# Mutating a nanobody against a LexA repressor DNA-binding domain-containing protein

A helical lysine, with an aspartate beside it and a tyrosine one turn away, marks this site on the target, a LexA repressor DNA-binding domain-containing protein. All structures and binding effects here are computed, not measured.

Target sequence: MTIREIKSRKHMEYKQNRKDIYYFIVKYEKRKGKMPQIKTIAEELDLSPSAVQRHLRQFADDGLIEFSGSNSHRKYRLIRKNER

Starting nanobody: EVQLLESGGGEVQPGGSLRLSCAASGFTFSRSLLSWYRQAPGKQREWVSTISHSGKTSYAESVKGRFTISRDNAKNTLYLQMSSLRAEDTAVYYCAKAKYSYIEDPSDPSQYEYWGQGTLVTVKP

Co-folded model of the target and the binder:
């Protein structure tokens, strides 16, 4: 497998994982009334917790979620379409 | 570009067996939720079976016990093993890739973003 093929496969995986995590969070919050823990997302989607955390940070950078609280009590919420 | 190409359709006697294949490319096959649908003449497309990225399967009630969905992630290929075929199984069979690897209702066709062209299965009267 060439370097170009490895980079292309990783890019496709990143794009799919990003879509899957965001969709899971939205559906989970609608059903449960609360945000899922990173562990819950990782277990359900068969991803590492570090991969999930990286995507959550990107969602925050993109204005899709918002972190709040301290490091020991860090929480997050979905940013509504009318807030964006 | 994403491609889904079904093969393995044909004519078969009642009670016979066929194995359908769907060759896939252009997406991360191993992370994808995949389904078989079918459409008989004059009818709407109907869900047949789903396999998740983790290998969990589900089936429409009309095909349970007769059809087996499977995947080979090394070959990027989805399969449908059909046995005990009946006249009502006559249809064009489509493979489909879901928008997300996790969905709650795989029988909702709006959940799928890519579809194959289909392969015809005819069960003789």
């Amino acid at each position: 497998m060439t370097i170009r093929e490895i980079k292309s496969r990783k890019h496709m995986e990143y794009k799919q994982n990003r879509k899957d995590i965001y969709y899971f969070i939205v559906k989970y919050e609608k059903r449960k009334g609360k945000m899922p823990q990173i562990k819950t997302i990782a277990e359900e989607l068969d991803l590492s917790p570090s991969a999930v955390q990286r995507h959550l940070r990107q969602f925050a950078d993109d204005g899709l979620i918002e972190f709040s609280g301290s490091n020991s009590h860090r929480k997050y919420r979905l940013i509504r379409k009318n807030e964006r | 570009e994403v491609q889904l190409l079904e093969s393995g359709g044909g004519e078969v006697q009642p009670g016979g067996s066929l194995r359908l294949s769907c060759a896939a490319s252009g997406f991360t096959f191993s992370r994808s939720l995949l389904s078989w649908y079918r459409q008989a003449p004059g009818k709407q497309r109907e869900w047949v079976s789903t396999i998740s990225h983790s290998g969990k399967t589900s089936y429409a009630e009309s095909v349970k016990g007769r059809f087996t969905i499977s995947r080979d992630n090394a070959k990027n290929t989805l399969y449908l093993q059909m046995s005990s075929l009946r006249a009502e199984d006559t249809a064009v069979y489509y493979c489909a890739k879901a928008k997300y690897s996790y969905i709650e209702d795989p029988s909702d066709p709006s959940q799928y973003e890519y579809w194959g062209q289909g392969t015809l299965v005819t069960v003789k009267p």

Numbering is sequential along each chain, not by an antibody scheme. At the start, the binder's CDR3 lies along target Gln16, Lys19, Asp20, Tyr23 and Phe24, while CDR1 reaches target Glu13, Leu45 and Leu47. Each variant is built on the incumbent, the best design so far.

## Glu113Ala

Predicted binding by the Glu113Ala variant trails that of the incumbent. Binder Glu113 in CDR3 forms a salt bridge with target Lys19, which alanine cannot do. The variant has no reliable pose, so the lost charge pair is an inferred cause.

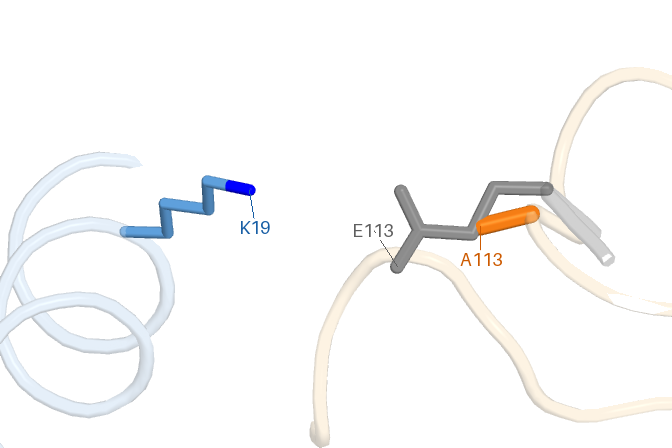
Glu113Ala beside target Lys19, with the old side chain gray, the new one orange and target residues blue. Only one of the repeated predictions is pictured each time, with dashes for its possible hydrogen bonds; some don't hold up in repeat predictions, and the text doesn't count them.

## Thr28Asn/Tyr100Gln

The Thr28Asn/Tyr100Gln variant should bind less tightly than the incumbent, by prediction. Binder Thr28 in CDR1 rests against target Glu13, and Tyr100 in CDR3 against target Lys19 and Tyr23. Polar amides may serve this packing poorly, but the variant cannot be placed with confidence, and neither mutation is isolated.

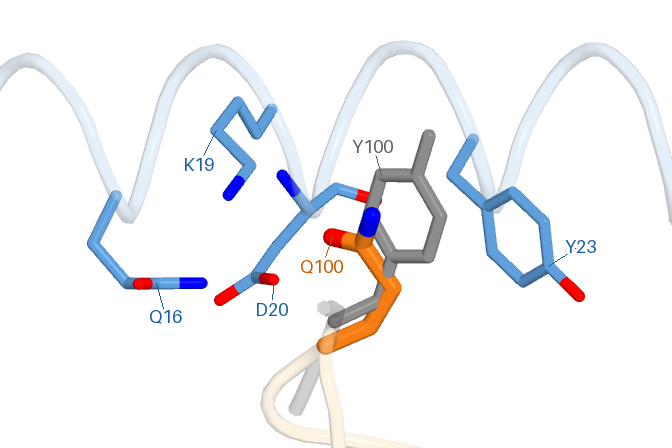
Tyr100Gln with target Gln16, Lys19, Asp20 and Tyr23.

## Thr28Leu/Lys99Tyr

As a variant of the incumbent, Thr28Leu/Lys99Tyr is predicted to be about equally effective. Leucine extends the contact from target Glu13 to Arg9 and Met12. CDR3 position 99 hydrogen-bonds to target Gln16 and Lys19 through its backbone, which may be why tyrosine preserves those bonds.

Elsewhere, binder Tyr102 gains target Leu45 and binder Glu104 pairs with target Lys27, while binder Arg31 loses its hydrogen bond to the target Leu45 backbone. Neither mutation is kept.

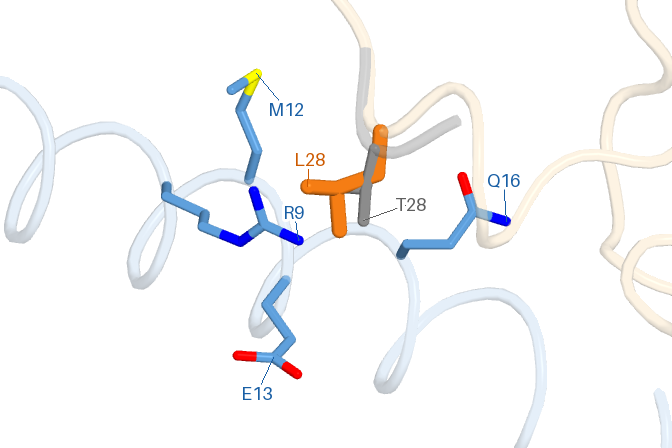
Thr28Leu with target Arg9, Met12, Glu13 and Gln16.

## Thr28Asn/Ser101Tyr

According to the structural model, Thr28Asn/Ser101Tyr decreases binding. Binder Ser101 in CDR3 hydrogen-bonds to target Asp20 through both backbone and hydroxyl, a geometry that bulky tyrosine is unlikely to reproduce. Asparagine could also disturb the contact with target Glu13, and no dependable pose emerges to distinguish the two.

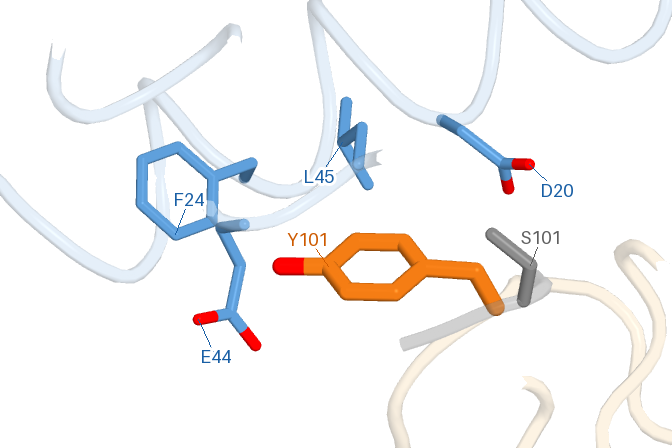
Ser101Tyr with target Asp20, Phe24, Glu44 and Leu45.

## His53Ser

For His53Ser, the predicted outcome is essentially unchanged affinity. Binder His53 in CDR2 only grazes target Glu44, Leu45 and Asp46, and serine makes no lasting contact, so little seems to be lost. Binder Tyr102 gains a hydrogen bond to target Arg31. The starting design remains the incumbent.

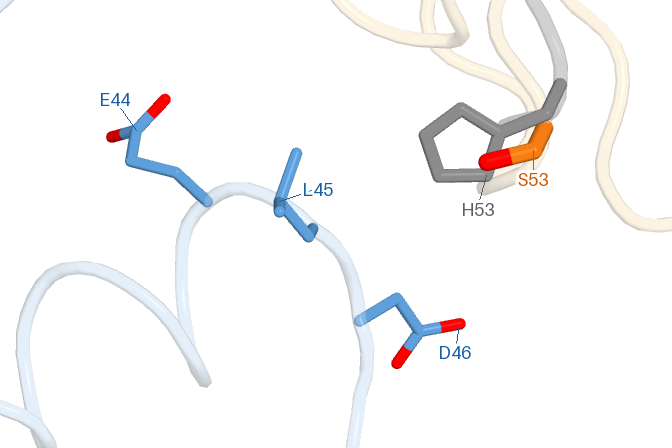
His53Ser with target Glu44, Leu45 and Asp46.

## Tyr100Val

Modelled binding by the Tyr100Val variant resembles that of the incumbent. Valine keeps the contacts with target Lys19 and Tyr23 and adds Asp20, suggesting that a compact hydrophobic side chain can stand in for the ring. It is not carried forward.

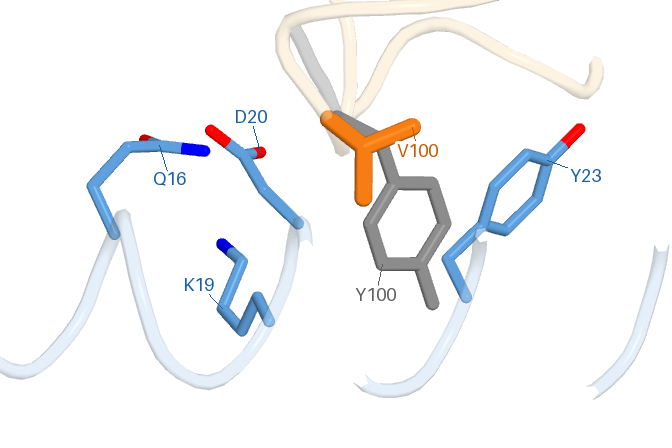
Tyr100Val with target Gln16, Lys19, Asp20 and Tyr23.

## Tyr100Pro/Ser101Gly

The Tyr100Pro/Ser101Gly variant is expected to bind less tightly than the incumbent. Proline constrains the backbone beside target Lys19 and Tyr23, while glycine adds flexibility and removes the hydroxyl that meets target Asp20. Either could unsettle CDR3, though the pose is too uncertain to tell.

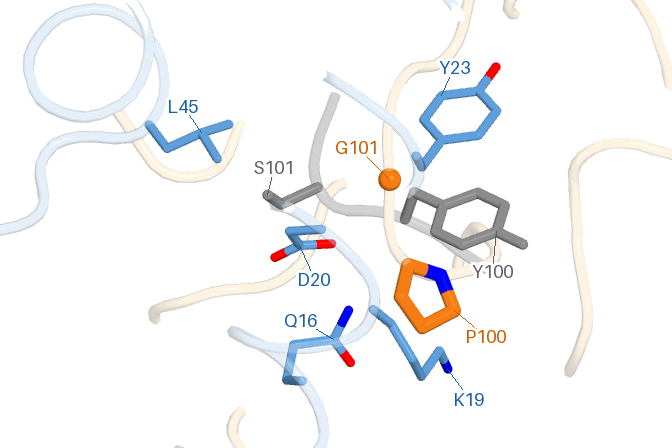
Tyr100Pro/Ser101Gly laid onto the earlier design's pose, with target Gln16, Lys19, Asp20, Tyr23 and Leu45.

## Tyr102Phe

Tyr102Phe is predicted to be a stronger binder than the incumbent. Tyrosine at this CDR3 position lies against target Phe24, whereas phenylalanine nestles among Asp20, Tyr23, Phe24 and Leu45. Shedding the hydroxyl plausibly lets the ring settle into this largely hydrophobic patch. Binder Glu104 also gains a salt bridge with target Lys27. The variant becomes the incumbent.

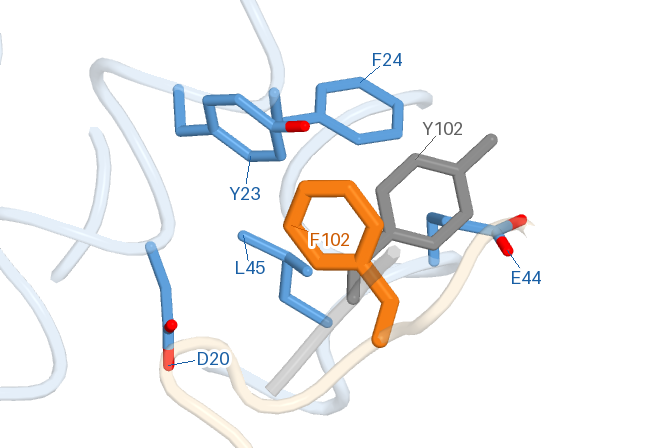
Tyr102Phe with target Asp20, Tyr23, Phe24, Glu44 and Leu45.

## Glu104Asp

In the structural model, Glu104Asp leaves binding about the same. Both acids at this CDR3 position form a salt bridge with target Lys27, whose flexible side chain presumably accommodates the shorter reach. The incumbent keeps glutamate.

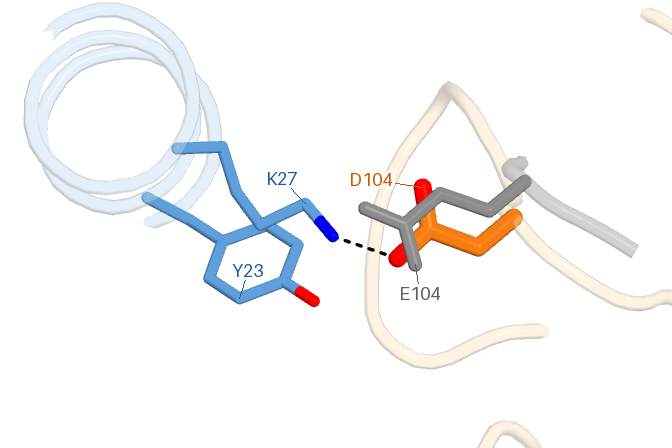
Glu104Asp with target Tyr23 and Lys27.

## Phe102His

The prediction for Phe102His is no appreciable change in affinity. Histidine gives up packing against target Asp20, Tyr23 and Phe24, retains Leu45 and hydrogen-bonds to the Glu44 backbone. The polar contact may offset the lost packing. Phenylalanine stays.

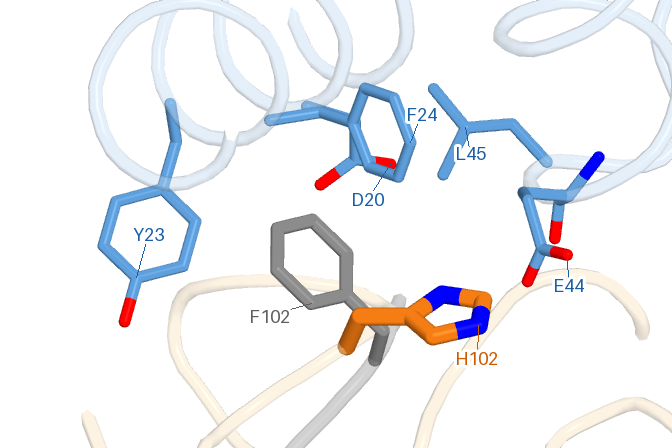
Phe102His with target Asp20, Tyr23, Phe24, Glu44 and Leu45.

## His53Phe/Tyr100Trp

Computed binding by the His53Phe/Tyr100Trp variant falls below that of the incumbent. Binder position 53, now touching target Asp46, adds Leu45 as phenylalanine, and tryptophan keeps tyrosine's contacts with target Lys19 and Tyr23. However, binder Phe102 loses target Asp20. The added bulk may shift CDR3, but neither ring can be blamed alone.

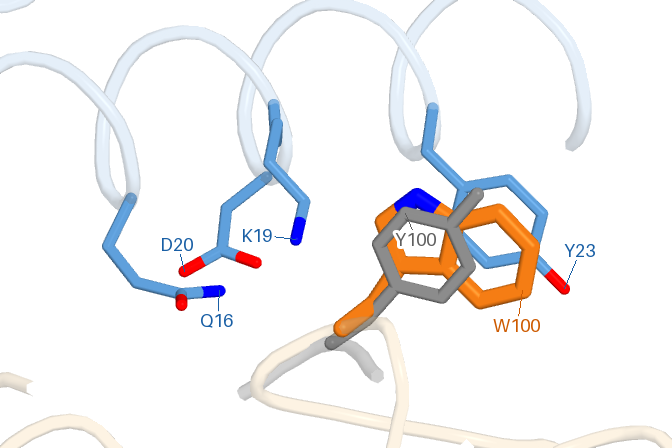
Tyr100Trp with target Gln16, Lys19, Asp20 and Tyr23.

## Ser54Lys/Gln111Met

The Ser54Lys/Gln111Met variant is expected to bind more tightly than the incumbent. Neither original residue holds a stable contact. Lys54 in CDR2 now hydrogen-bonds to the target Glu43 backbone and lies against Glu44, an acidic stretch that should suit a positive charge. Met111 in CDR3 brushes target Tyr23.

Binder His53 gains a hydrogen bond to the target Glu44 backbone, binder Lys97 no longer sits near the like charge of target Lys19, and binder Thr28 loses its packing against target Glu13 and its bond to that residue's backbone. Both mutations are kept, their separate shares unknown.

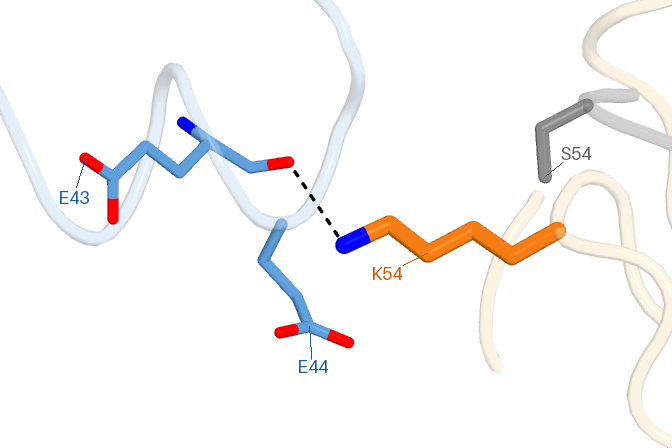
Ser54Lys with target Glu43 and Glu44.

## Phe102Tyr/Glu113Met

As a variant of the incumbent, Phe102Tyr/Glu113Met is a weaker predicted binder. Binder Phe102 only skims target Tyr23 and Glu44 in this incumbent, and tyrosine settles against Phe24 and Glu44. Methionine loses the salt bridge with target Lys19 and finds no replacement. Hydrogen bonds from binder Lys97 to target Gln16 and from the binder Lys99 backbone to target Lys19 also disappear. Together with Glu113Ala, this suggests that the acid matters, although tyrosine may contribute.

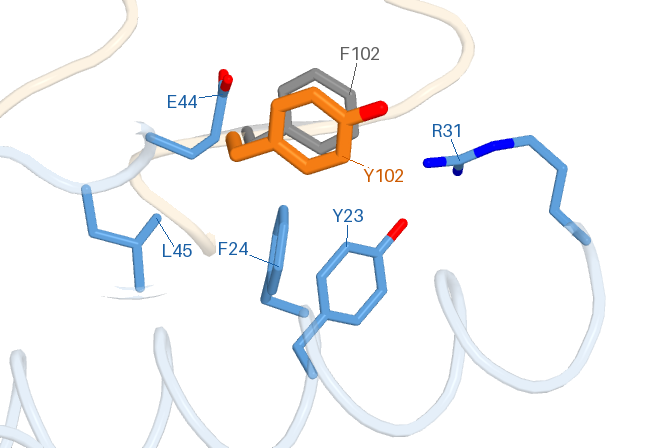
Phe102Tyr with target Tyr23, Phe24, Arg31, Glu44 and Leu45.

## His53Arg/Tyr100Arg

According to the structural model, His53Arg/Tyr100Arg sharply decreases binding. It replaces a histidine bonded to the target Glu44 backbone and a tyrosine lying against target Lys19 and Tyr23. Repulsion between binder Arg100 and target Lys19 is plausible, but there is no trustworthy pose, and either arginine could be responsible.

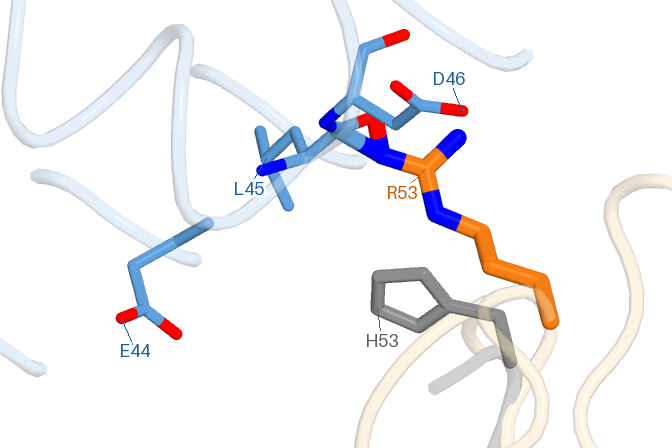
His53Arg with target Glu44, Leu45 and Asp46.

## Thr28Ile/Glu104Asp

For Thr28Ile/Glu104Asp, the predicted outcome is a gain of affinity. Isoleucine trades a hydrogen bond to target Glu13 for packing against Arg9, Met12 and Glu13. Aspartate forms a salt bridge with target Lys27, which glutamate scarcely reaches in this incumbent.

Meanwhile, CDR2 loses its bonds to the target Glu43 and Glu44 backbone, binder Arg31 leaves target Leu47, and binder Lys97 again approaches target Lys19. Similar contacts brought no gain with Thr28Leu/Lys99Tyr or Glu104Asp, so the benefit may depend on context. Both mutations are carried forward.

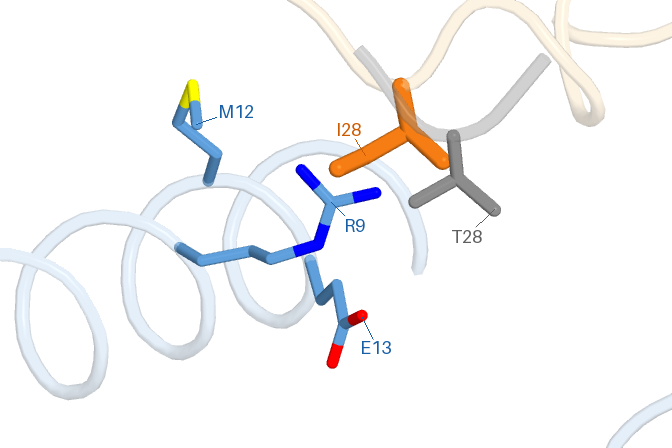
Thr28Ile with target Arg9, Met12 and Glu13.

## His53Ser

Predicted binding by the His53Ser variant surpasses that of the incumbent, and the mutation is kept. Neither histidine nor serine holds a persistent target contact here, so the contacts do not explain why a previously neutral mutation now helps.

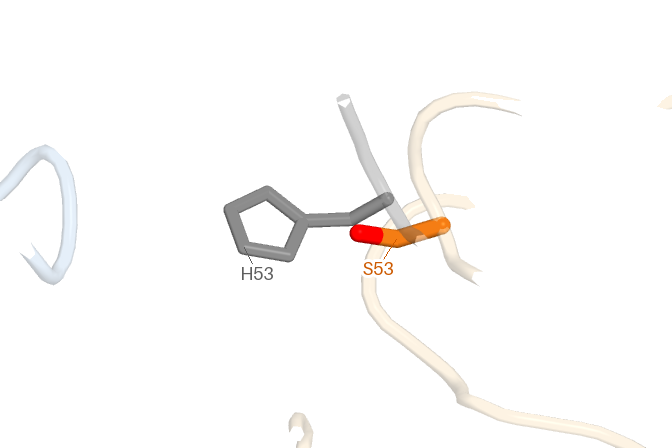
His53Ser, with no target residue close enough to be drawn.

## What this target wants from a binder

The best design carries Thr28Ile/His53Ser/Ser54Lys/Tyr102Phe/Glu104Asp/Gln111Met. Its predicted binding is far better than the start's, and its interface is modelled with moderate confidence.

Final sequence: EVQLLESGGGEVQPGGSLRLSCAASGFIFSRSLLSWYRQAPGKQREWVSTISSKGKTSYAESVKGRFTISRDNAKNTLYLQMSSLRAEDTAVYYCAKAKYSFIDDPSDPSMYEYWGQGTLVTVKP

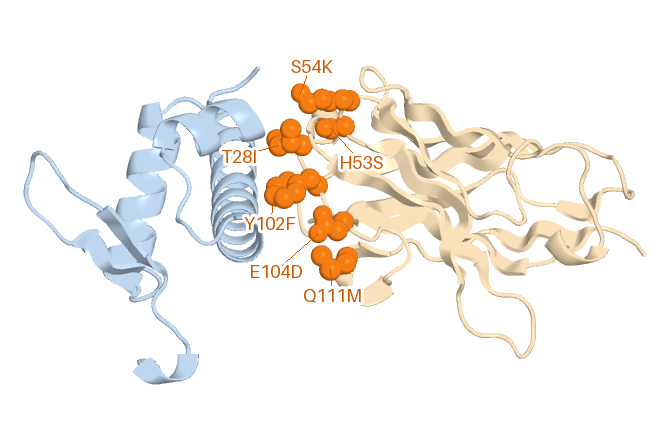
The whole final complex, with the target pale blue, the binder pale orange and side chains that differ from the start as orange spheres.

The predictions favor a CDR3 that pairs acids with the target's lysines: Glu113 with target Lys19, and Asp104 with target Lys27. Hydrogen bonds run from binder Lys97 to target Gln16, from the backbone of binder position 99 to target Gln16 and Lys19, and from the small binder Ser101 to target Asp20. Binder Arg31 ends up engaging target Asn17 and Asp20.

Around these polar contacts, they favor hydrophobic packing. Binder position 100 accepts tyrosine or valine. Position 102 prefers phenylalanine to tyrosine against target Tyr23, Phe24 and Leu45, with histidine comparable to phenylalanine. Binder Ile28 covers target Met12 and binder Met111 meets target Tyr23, though each was favored only in a pair, as was binder Lys54, which keeps no steady contact. Serine suits binder position 53 in the final background.

The predictions argue against removing the acid at binder position 113. On the weaker evidence of paired mutations, they also discourage replacing Ser101, asparagine at 28, phenylalanine or arginine at 53, and glutamine, proline, tryptophan or arginine at 100.